# Mutating a nanobody against a Kocuria single-stranded DNA-binding protein

The target, a single-stranded DNA-binding protein from Kocuria: MARNEVTLEGFVRKIDLRYTPSGTAVLNLKVPIDRRAKNKDTGEWETTNTTWWQLTTWQEDAEFQAEHLQEGSLIQFTGMPELEQQEGRDGKTYFNAVMKWPKIALVLRAPREKPQGGQRGQQSSQGGRSAWSQPAPQGGARGGYDWGADSEDEPPF

The starting nanobody: EVQLVESGGGLVQPGGSLRLSCAASGRTFDDYFMGWFRQAPGKGRELVASILRLNGRTYYPDSVEGRFTISRDNAKRMVYLQMNSLRAEDTAVYYCAAGRPGSGLGGWGYWGQGTQVTVSS

Here is the predicted structure of the unmutated complex.
Amino acid sequence: MARNEVTLEGFVRKIDLRYTPSGTAVLNLKVPIDRRAKNKDTGEWETTNTTWWQLTTWQEDAEFQAEHLQEGSLIQFTGMPELEQQEGRDGKTYFNAVMKWPKIALVLRAPREKPQGGQRGQQSSQGGRSAWSQPAPQGGARGGYDWGADSEDEPPF
Amino acid sequence: EVQLVESGGGLVQPGGSLRLSCAASGRTFDDYFMGWFRQAPGKGRELVASILRLNGRTYYPDSVEGRFTISRDNAKRMVYLQMNSLRAEDTAVYYCAAGRPGSGLGGWGYWGQGTQVTVSS
């Protein structure tokens, strides 16, 4: 049989649980996937592209995932990739990477201590401030760390 | 597995408030996501509120958002629906419902008998 699934790993940036009037749950997750490359002139790693994935799950799996995932969860997701055309709020056409009914695996990792000069020796015990690793490079995704920007700087969906 | 009994329905004037209660019996109340549905005469049953079992995330359709509030008390095995600013179109039989992840039923498998809410001047 031809292979038609991919597996990707990324941090969940948005969790949106909704219901149809009849009560069917619909969960949308948004996960940016960065492409990083080493700049041959400077030797520094930089993000050259970010693809925003929309993962959609329905029914009881949607509710289950909405309870066990939070913004910042690191997941692996496996399924058939699709492109969907959508019109953004600005009237522009966008193509979104979409995966319906993904198989989702939560990647569990121990929190790492953050070495920062004098502070790096400190463990923040209730350190929800650093309970999970920082996402990929801060400048890589335009929406990665400035979600308060206008809608053109966020995923269009 | 779980049995649900609603109470608190009745007759109320437009603009009024009611609080519905749903008592759950059974050993595993914490395993269920909970919701309230309503059915007006001649219409299909529709979801008006849901609340997840672990993190308490809620959902409301636009027709009731800002007016209805679902809550749950796991220690008392109770689910509530606070209905404010009631309108005539809120008149319906209200049902408490429960579902369990992994049941294979695709959603809401357990239902109460319903309680009538009538909004009339």
């Amino acid at each position: 049989m031809a292979r038609n699934e991919v597996t990707l790993e990324g941090f969940v940036r948005k969790i949106d649980l909704r219901y149809t009037p009849s009560g069917t749950a619909v969960l949308n997750l948004k996960v940016p996937i960065d492409r990083r490359a080493k700049n041959k002139d400077t030797g520094e790693w930089e993000t050259t592209n970010t693809t925003w994935w929309q993962l959609t799950t329905w029914q009881e799996d949607a509710e289950f995932q909405a309870e066990h995932l939070q913004e910042g969860s690191l997941i692996q997701f496996t399924g058939m990739p699709e492109l969907e055309q959508q019109e953004g709020r600005d009237g522009k056409t966008y193509f979104n990477a979409v995966m319906k009914w993904p198989k989702i695996a939560l990647v569990l990792r121990a929190p790492r201590e953050k070495p920062q000069g004098g502070q790096r020796g400190q463990q923040s015990s209730q350190g929800g401030r650093s309970a999970w690793s920082q996402p990929a490079p801060q400048g890589g995704a335009r929406g990665g760390y400035d979600w308060g920007a206008d809608s053109e700087d966020e995923p269009p969906f | 597995e779980v049995q649900l009994v609603e109470s608190g329905g009745g007759l109320v004037q437009p603009g009024g408030s009611l609080r519905l209660s749903c008592a759950a019996s059974g050993r595993t109340f914490d395993d269920y996501f909970m919701g309230w549905f309503r059915q007006a005469p001649g219409k299909g049953r529709e979801l008006v509120a849901s609340i997840l079992r672990l993190n308490g995330r809620t959902y409301y359709p636009d027709s009731v958002e800002g007016r209805f509030t679902i809550s749950r008390d796991n220690a008392k095995r109770m689910v509530y629906l606070q209905m404010n600013s009631l309108r005539a179109e809120d008149t319906a039989v209200y049902y408490c419902a429960a579902g369990r992840p992994g049941s294979g039923l695709g959603g809401w498998g357990y239902w109460g008998q319903g309680t009538q809410v009538t909004v009339s001047s």

Numbering runs sequentially along each chain rather than by an antibody scheme. Every structure and outcome here is computed, with nothing measured in a laboratory.

The site has two parts. A target strand and turn, Leu17 to Gly23, meet the binder's Phe37, Leu47, Ser50, Arg57, Tyr59 and Trp108. An acidic target helix presents Glu60 to the binder's CDR3 loop, Glu63 to CDR1 and Glu67 to CDR2.

Each candidate is made from the best design so far, the incumbent, and compared with it. All mutations are in the binder.

## G104F

When G104F is introduced, the predicted complex is tighter. In CDR3, Gly104 makes a backbone hydrogen bond to target Glu60, whereas Phe104 has no lasting contact. Elsewhere, binder Asn55 gains hydrogen bonds to target Glu67 and binder Trp108 reaches target Tyr19, while binder Arg53 loses its packing and salt bridge with Glu67. The benefit may therefore be indirect. This candidate becomes the incumbent.

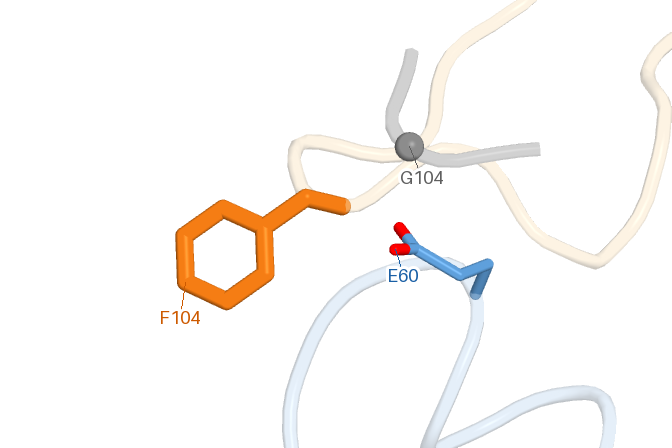
G104F near target Glu60, with the old residue gray, the new one orange and the target blue. Throughout, dashed lines are the polar contacts of just the one model drawn; the text follows the consensus of the predictions, so the two can differ.

## L52P

L52P appears to impair predicted binding severely. Leu52 in CDR2 bridges the target's strand and helix, touching Leu17, Glu63, Ala66 and Glu67. The proline variant cannot be placed reliably, perhaps because its ring reaches less far and constrains the backbone.

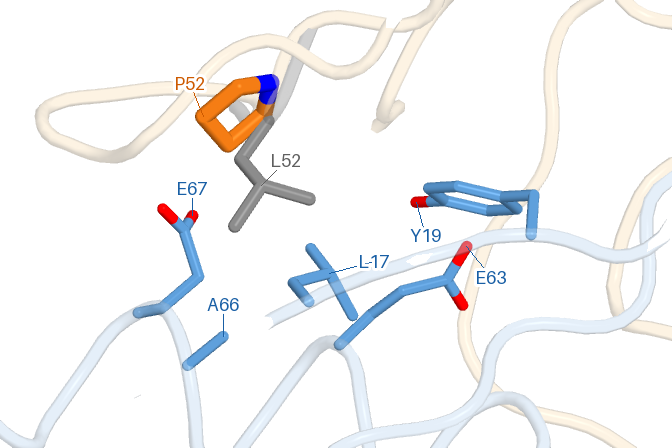
L52P laid onto the earlier pose, with target Leu17, Tyr19, Glu63, Ala66 and Glu67.

## F104I

For F104I, the computed binding call is essentially unchanged. Neither side chain holds a steady contact with the target, which suggests that the earlier gain does not require an aromatic ring. Phe104 stays.

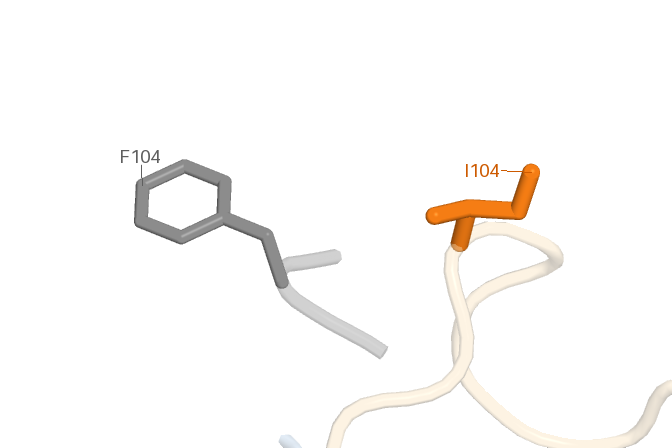
F104I, with the old binder laid onto the new pose and no target residue close enough to draw.

## N55F

Relative to the incumbent, N55F is predicted to make a much poorer binder. Asn55 in CDR2 hydrogen-bonds to the backbone of target Ala66 and Glu67. Phenylalanine lacks that amide and rests against target Gln70 instead. New hydrogen bonds from binder Arg57 to the target backbone at Ala66 and Leu69 apparently do not compensate.

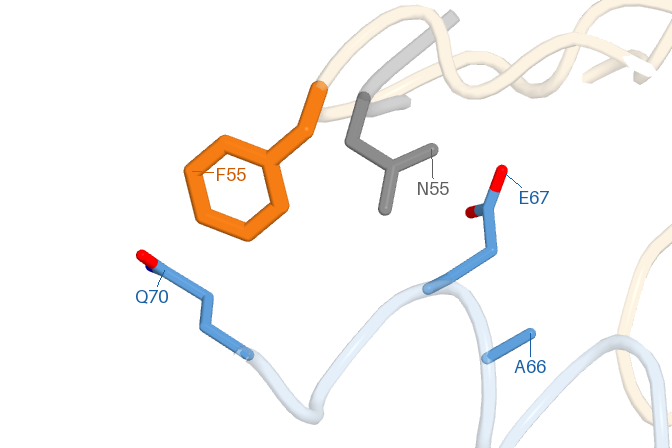
N55F with target Ala66, Glu67 and Gln70.

## L105H

Modelling places L105H about level with the incumbent. Neither leucine nor the more polar histidine engages the target consistently from this CDR3 position, which may explain the tolerance. Leu105 is kept.

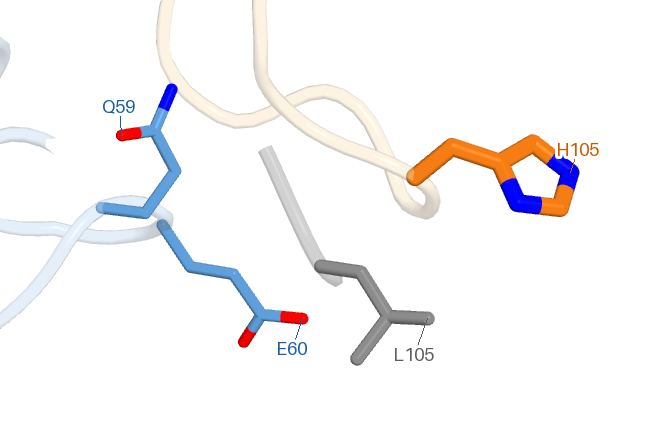
L105H with target Gln59 and Glu60.

## Y59W

Y59W is expected to leave the nanobody binding less tightly. Tyr59 in CDR2 lies against target Arg18 and Tyr19 and hydrogen-bonds to the latter's backbone. Tryptophan keeps the packing but loses the bond, suggesting that the hydroxyl matters along this strand.

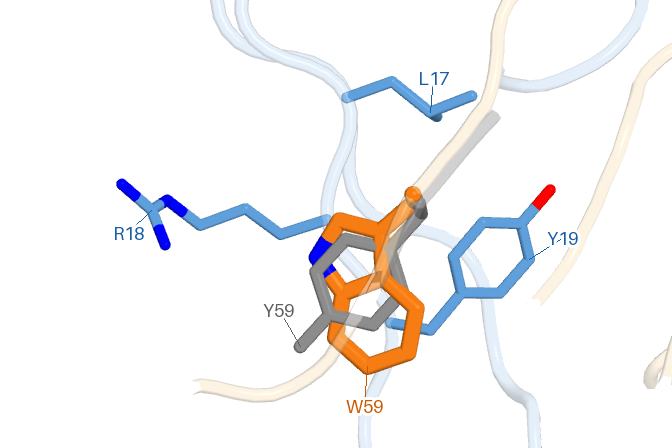
Y59W with target Leu17, Arg18 and Tyr19.

## F33A

With F33A, the modelled complex is about as tight as before. Phe33 in CDR1 leans on target Glu63, which alanine only grazes. A nonpolar ring seems to offer little beside this carboxylate. The incumbent stands.

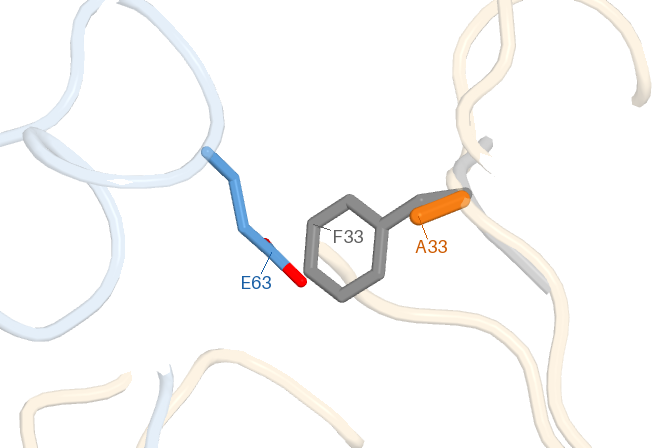
F33A with target Glu63, the old binder laid onto the new pose.

## W108H

W108H appears to weaken predicted binding greatly. Trp108 in CDR3 contacts target Tyr19 and Gly23 and hydrogen-bonds to the glycine's backbone. The smaller histidine keeps none of this, and the pose shifts. Binder Phe37, Leu47 and Ser50 lose contacts along the strand and turn, although binder Arg53 and Arg57 gain salt bridges to target Glu67 and Glu71, respectively. The indole probably anchors this side of the interface.

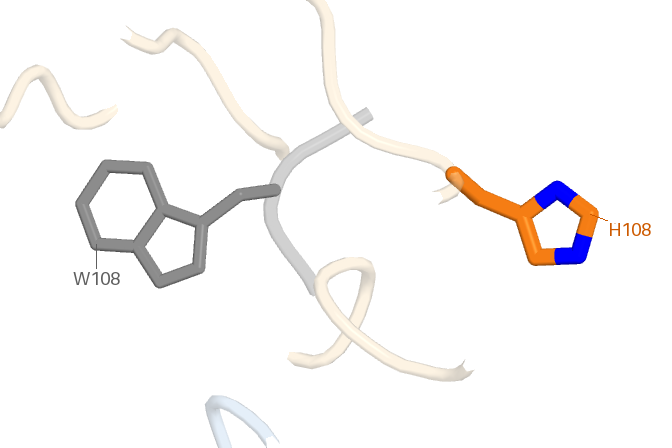
W108H, with the old binder laid onto the new pose and no target residue near enough to show.

## Y59I

The computed call for Y59I is much weaker binding. Isoleucine offers neither the ring nor the hydroxyl that tyrosine brings to target Arg18 and Tyr19. No dependable pose emerges, so its own contacts are unknown.

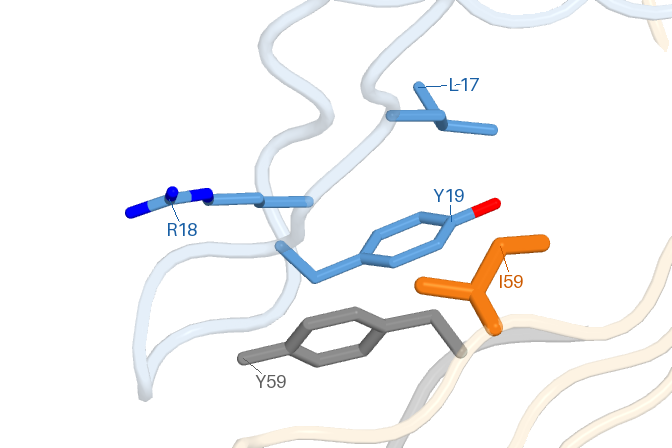
Y59I with target Leu17, Arg18 and Tyr19.

## L52F/Y59F/W108F

Compared with the incumbent, L52F/Y59F/W108F gives a far poorer predicted binder. It enlarges the leucine between the target's strand and helix, and removes the groups that hydrogen-bond to target Tyr19 and Gly23. The resulting placement is uncertain, and no single mutation can be blamed.

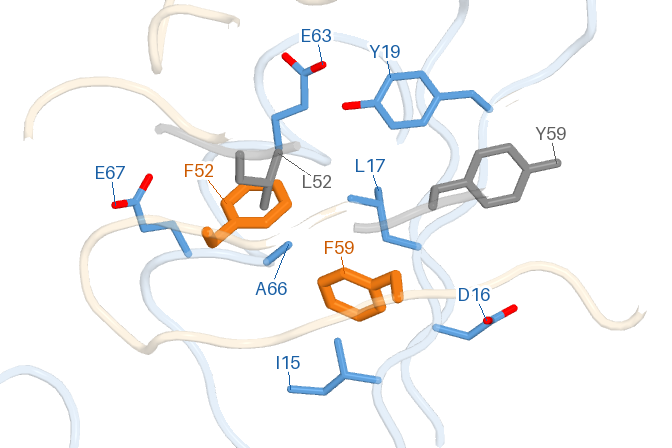
L52F/Y59F with target Ile15, Asp16, Leu17, Tyr19, Glu63, Ala66 and Glu67.

## Y59H

Prediction puts Y59H far below the incumbent. Histidine still lies along the target strand, but hydrogen-bonds to the backbone of Leu17 instead of Tyr19, and binder Arg57 loses contact with that leucine. A shorter polar ring apparently cannot reproduce tyrosine's geometry.

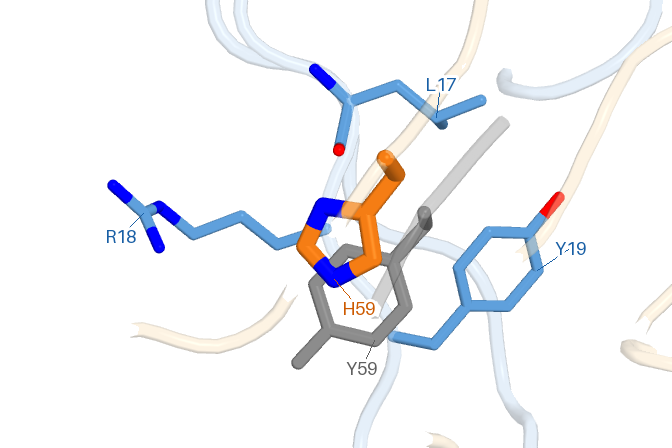
Y59H with target Leu17, Arg18 and Tyr19.

## S103R

S103R is expected to leave binding about as tight. Ser103 in CDR3 only brushes target Glu60, and arginine forms no persistent contact despite its opposite charge. Placing a cation near an acid does not guarantee a salt bridge. Serine stays.

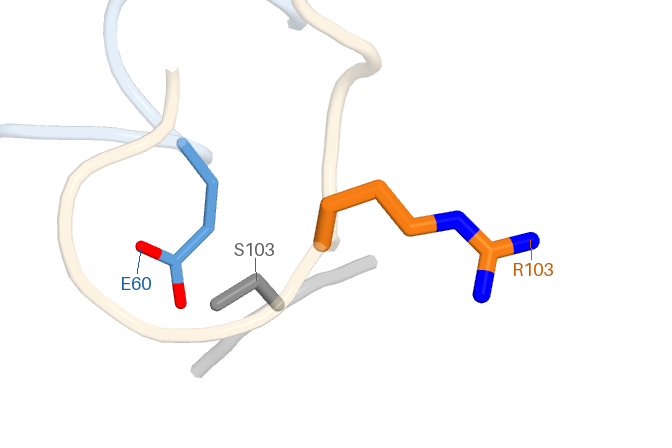
S103R with target Glu60.

## F33H

When F33H is introduced, the predicted complex tightens. Histidine sits against target Glu63 just as phenylalanine does, so the contacts do not explain the gain. A polar ring may suit the acidic surface better than either phenylalanine or alanine. The new incumbent carries F33H/G104F.

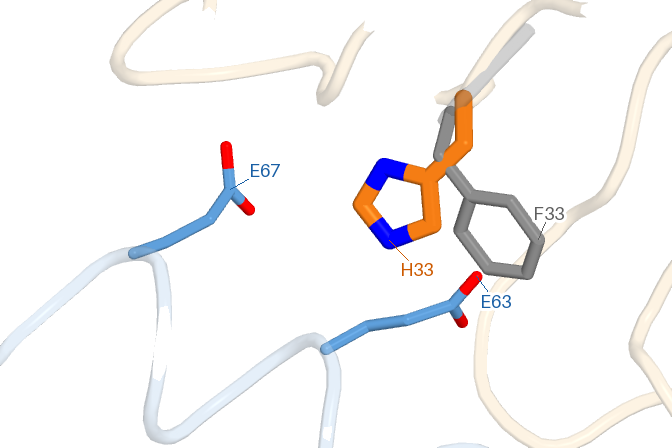
F33H with target Glu63 and Glu67.

## N55G

N55G appears to reduce computed affinity. Glycine gives up asparagine's hydrogen bonds to target Ala66 and Glu67 and finds no stable replacement. Since both a larger and a smaller residue fare worse, the amide itself probably matters.

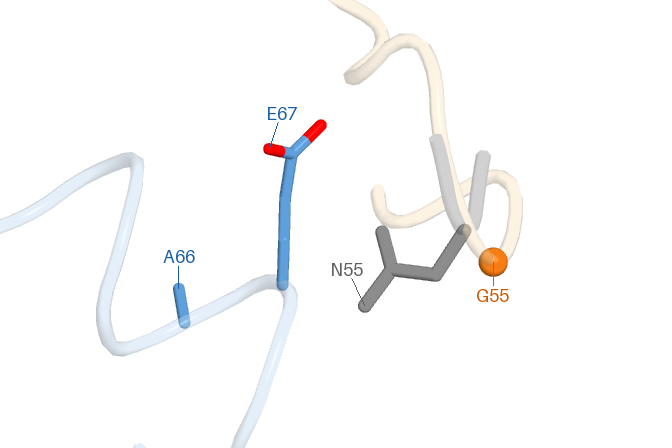
N55G with target Ala66 and Glu67.

## L52V/R53G/G102T

For L52V/R53G/G102T, the call is a large drop in predicted binding. Valine shortens the bridging leucine, glycine may loosen a backbone that bonds to target Glu67, and threonine adds bulk near target Glu60. The complex cannot be modelled with confidence, and these effects cannot be separated.

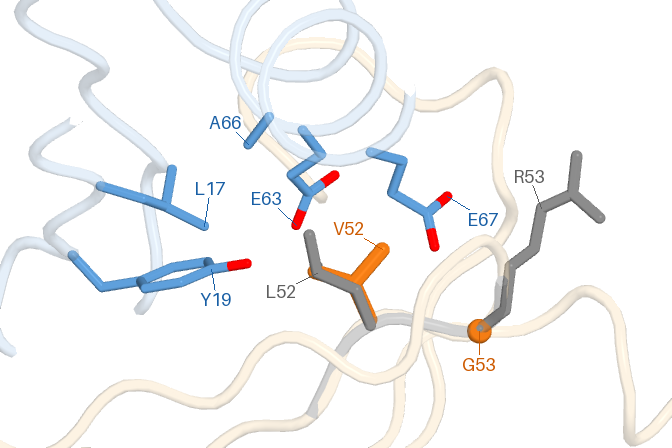
L52V/R53G laid onto the earlier pose, with target Leu17, Tyr19, Glu63, Ala66 and Glu67.

## H33K

Relative to the incumbent, H33K yields a roughly equivalent predicted binder. Lysine keeps the contact with target Glu63 and adds a salt bridge, while binder Gly106 gains a backbone hydrogen bond to target Glu60. The cost of stripping water from the charges may offset these additions. His33 is retained.

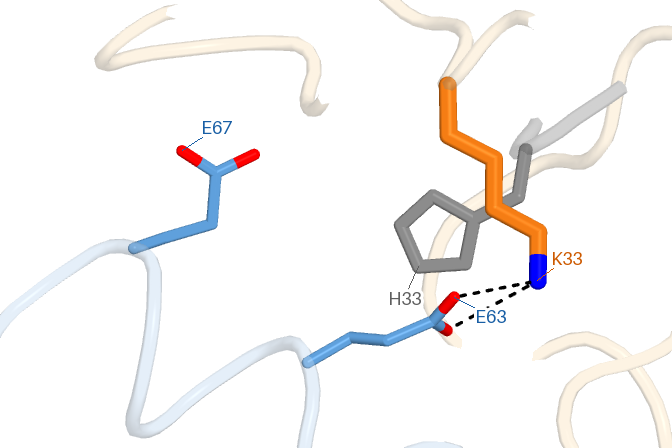
H33K with target Glu63 and Glu67.

## H33K/F104G/G109D

Modelling places H33K/F104G/G109D above the incumbent. Binder Lys33 again forms a salt bridge with target Glu63, and the backbones of binder Ser103 and the restored Gly104 hydrogen-bond to target Glu60. Asp109 in CDR3 makes no sustained target contact. Because H33K alone is neutral, the gain seems to need at least one of the other mutations, but neither is isolated. This candidate is carried forward.

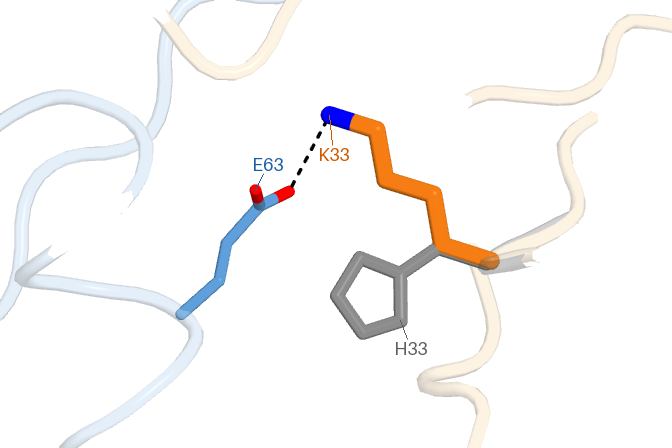
H33K with target Glu63, the old binder laid onto the new pose.

## The resulting design

The best design overall: EVQLVESGGGLVQPGGSLRLSCAASGRTFDDYKMGWFRQAPGKGRELVASILRLNGRTYYPDSVEGRFTISRDNAKRMVYLQMNSLRAEDTAVYYCAAGRPGSGLGGWDYWGQGTQVTVSS

With position 104 back to glycine, it differs from the start only by F33K/G109D. It is predicted to bind far better than the starting nanobody, and its interface is modelled confidently.

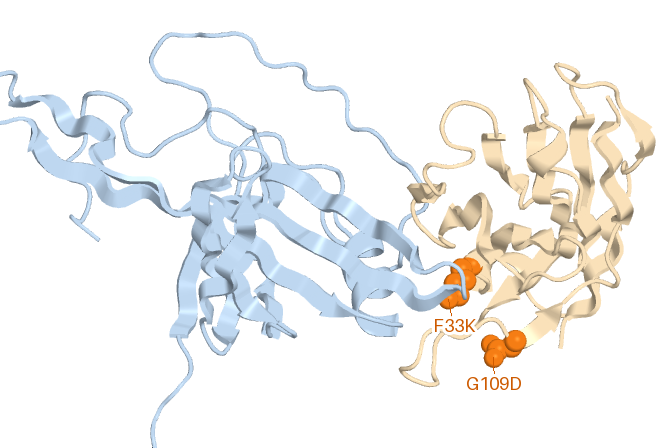
The final complex, with the target pale blue, the binder pale orange and the F33K/G109D side chains as orange spheres.

## What this target wants from a binder

Along the target's strand and turn, the predictions favor aromatic side chains that also hydrogen-bond to the backbone: binder Tyr59 at target Tyr19, and binder Trp108 at target Gly23. Framework residues Phe37 and Leu47 adjoin this patch but are untested. In CDR2, the preference is for Leu52 spanning strand and helix, and for the small amide of Asn55 at target Ala66 and Glu67.

Beside target Glu63, the predictions favor histidine or lysine at binder position 33. In the best design, which also carries Asp109, target Glu60 is met by the backbone of binder Gly102, Ser103 and Gly104. The larger side chains tried at binder positions 103 to 105 find no steady partner.

Avoid replacing binder Leu52, Asn55, Tyr59 or Trp108, even with a similar residue. Every candidate that alters any of them is predicted to bind less well.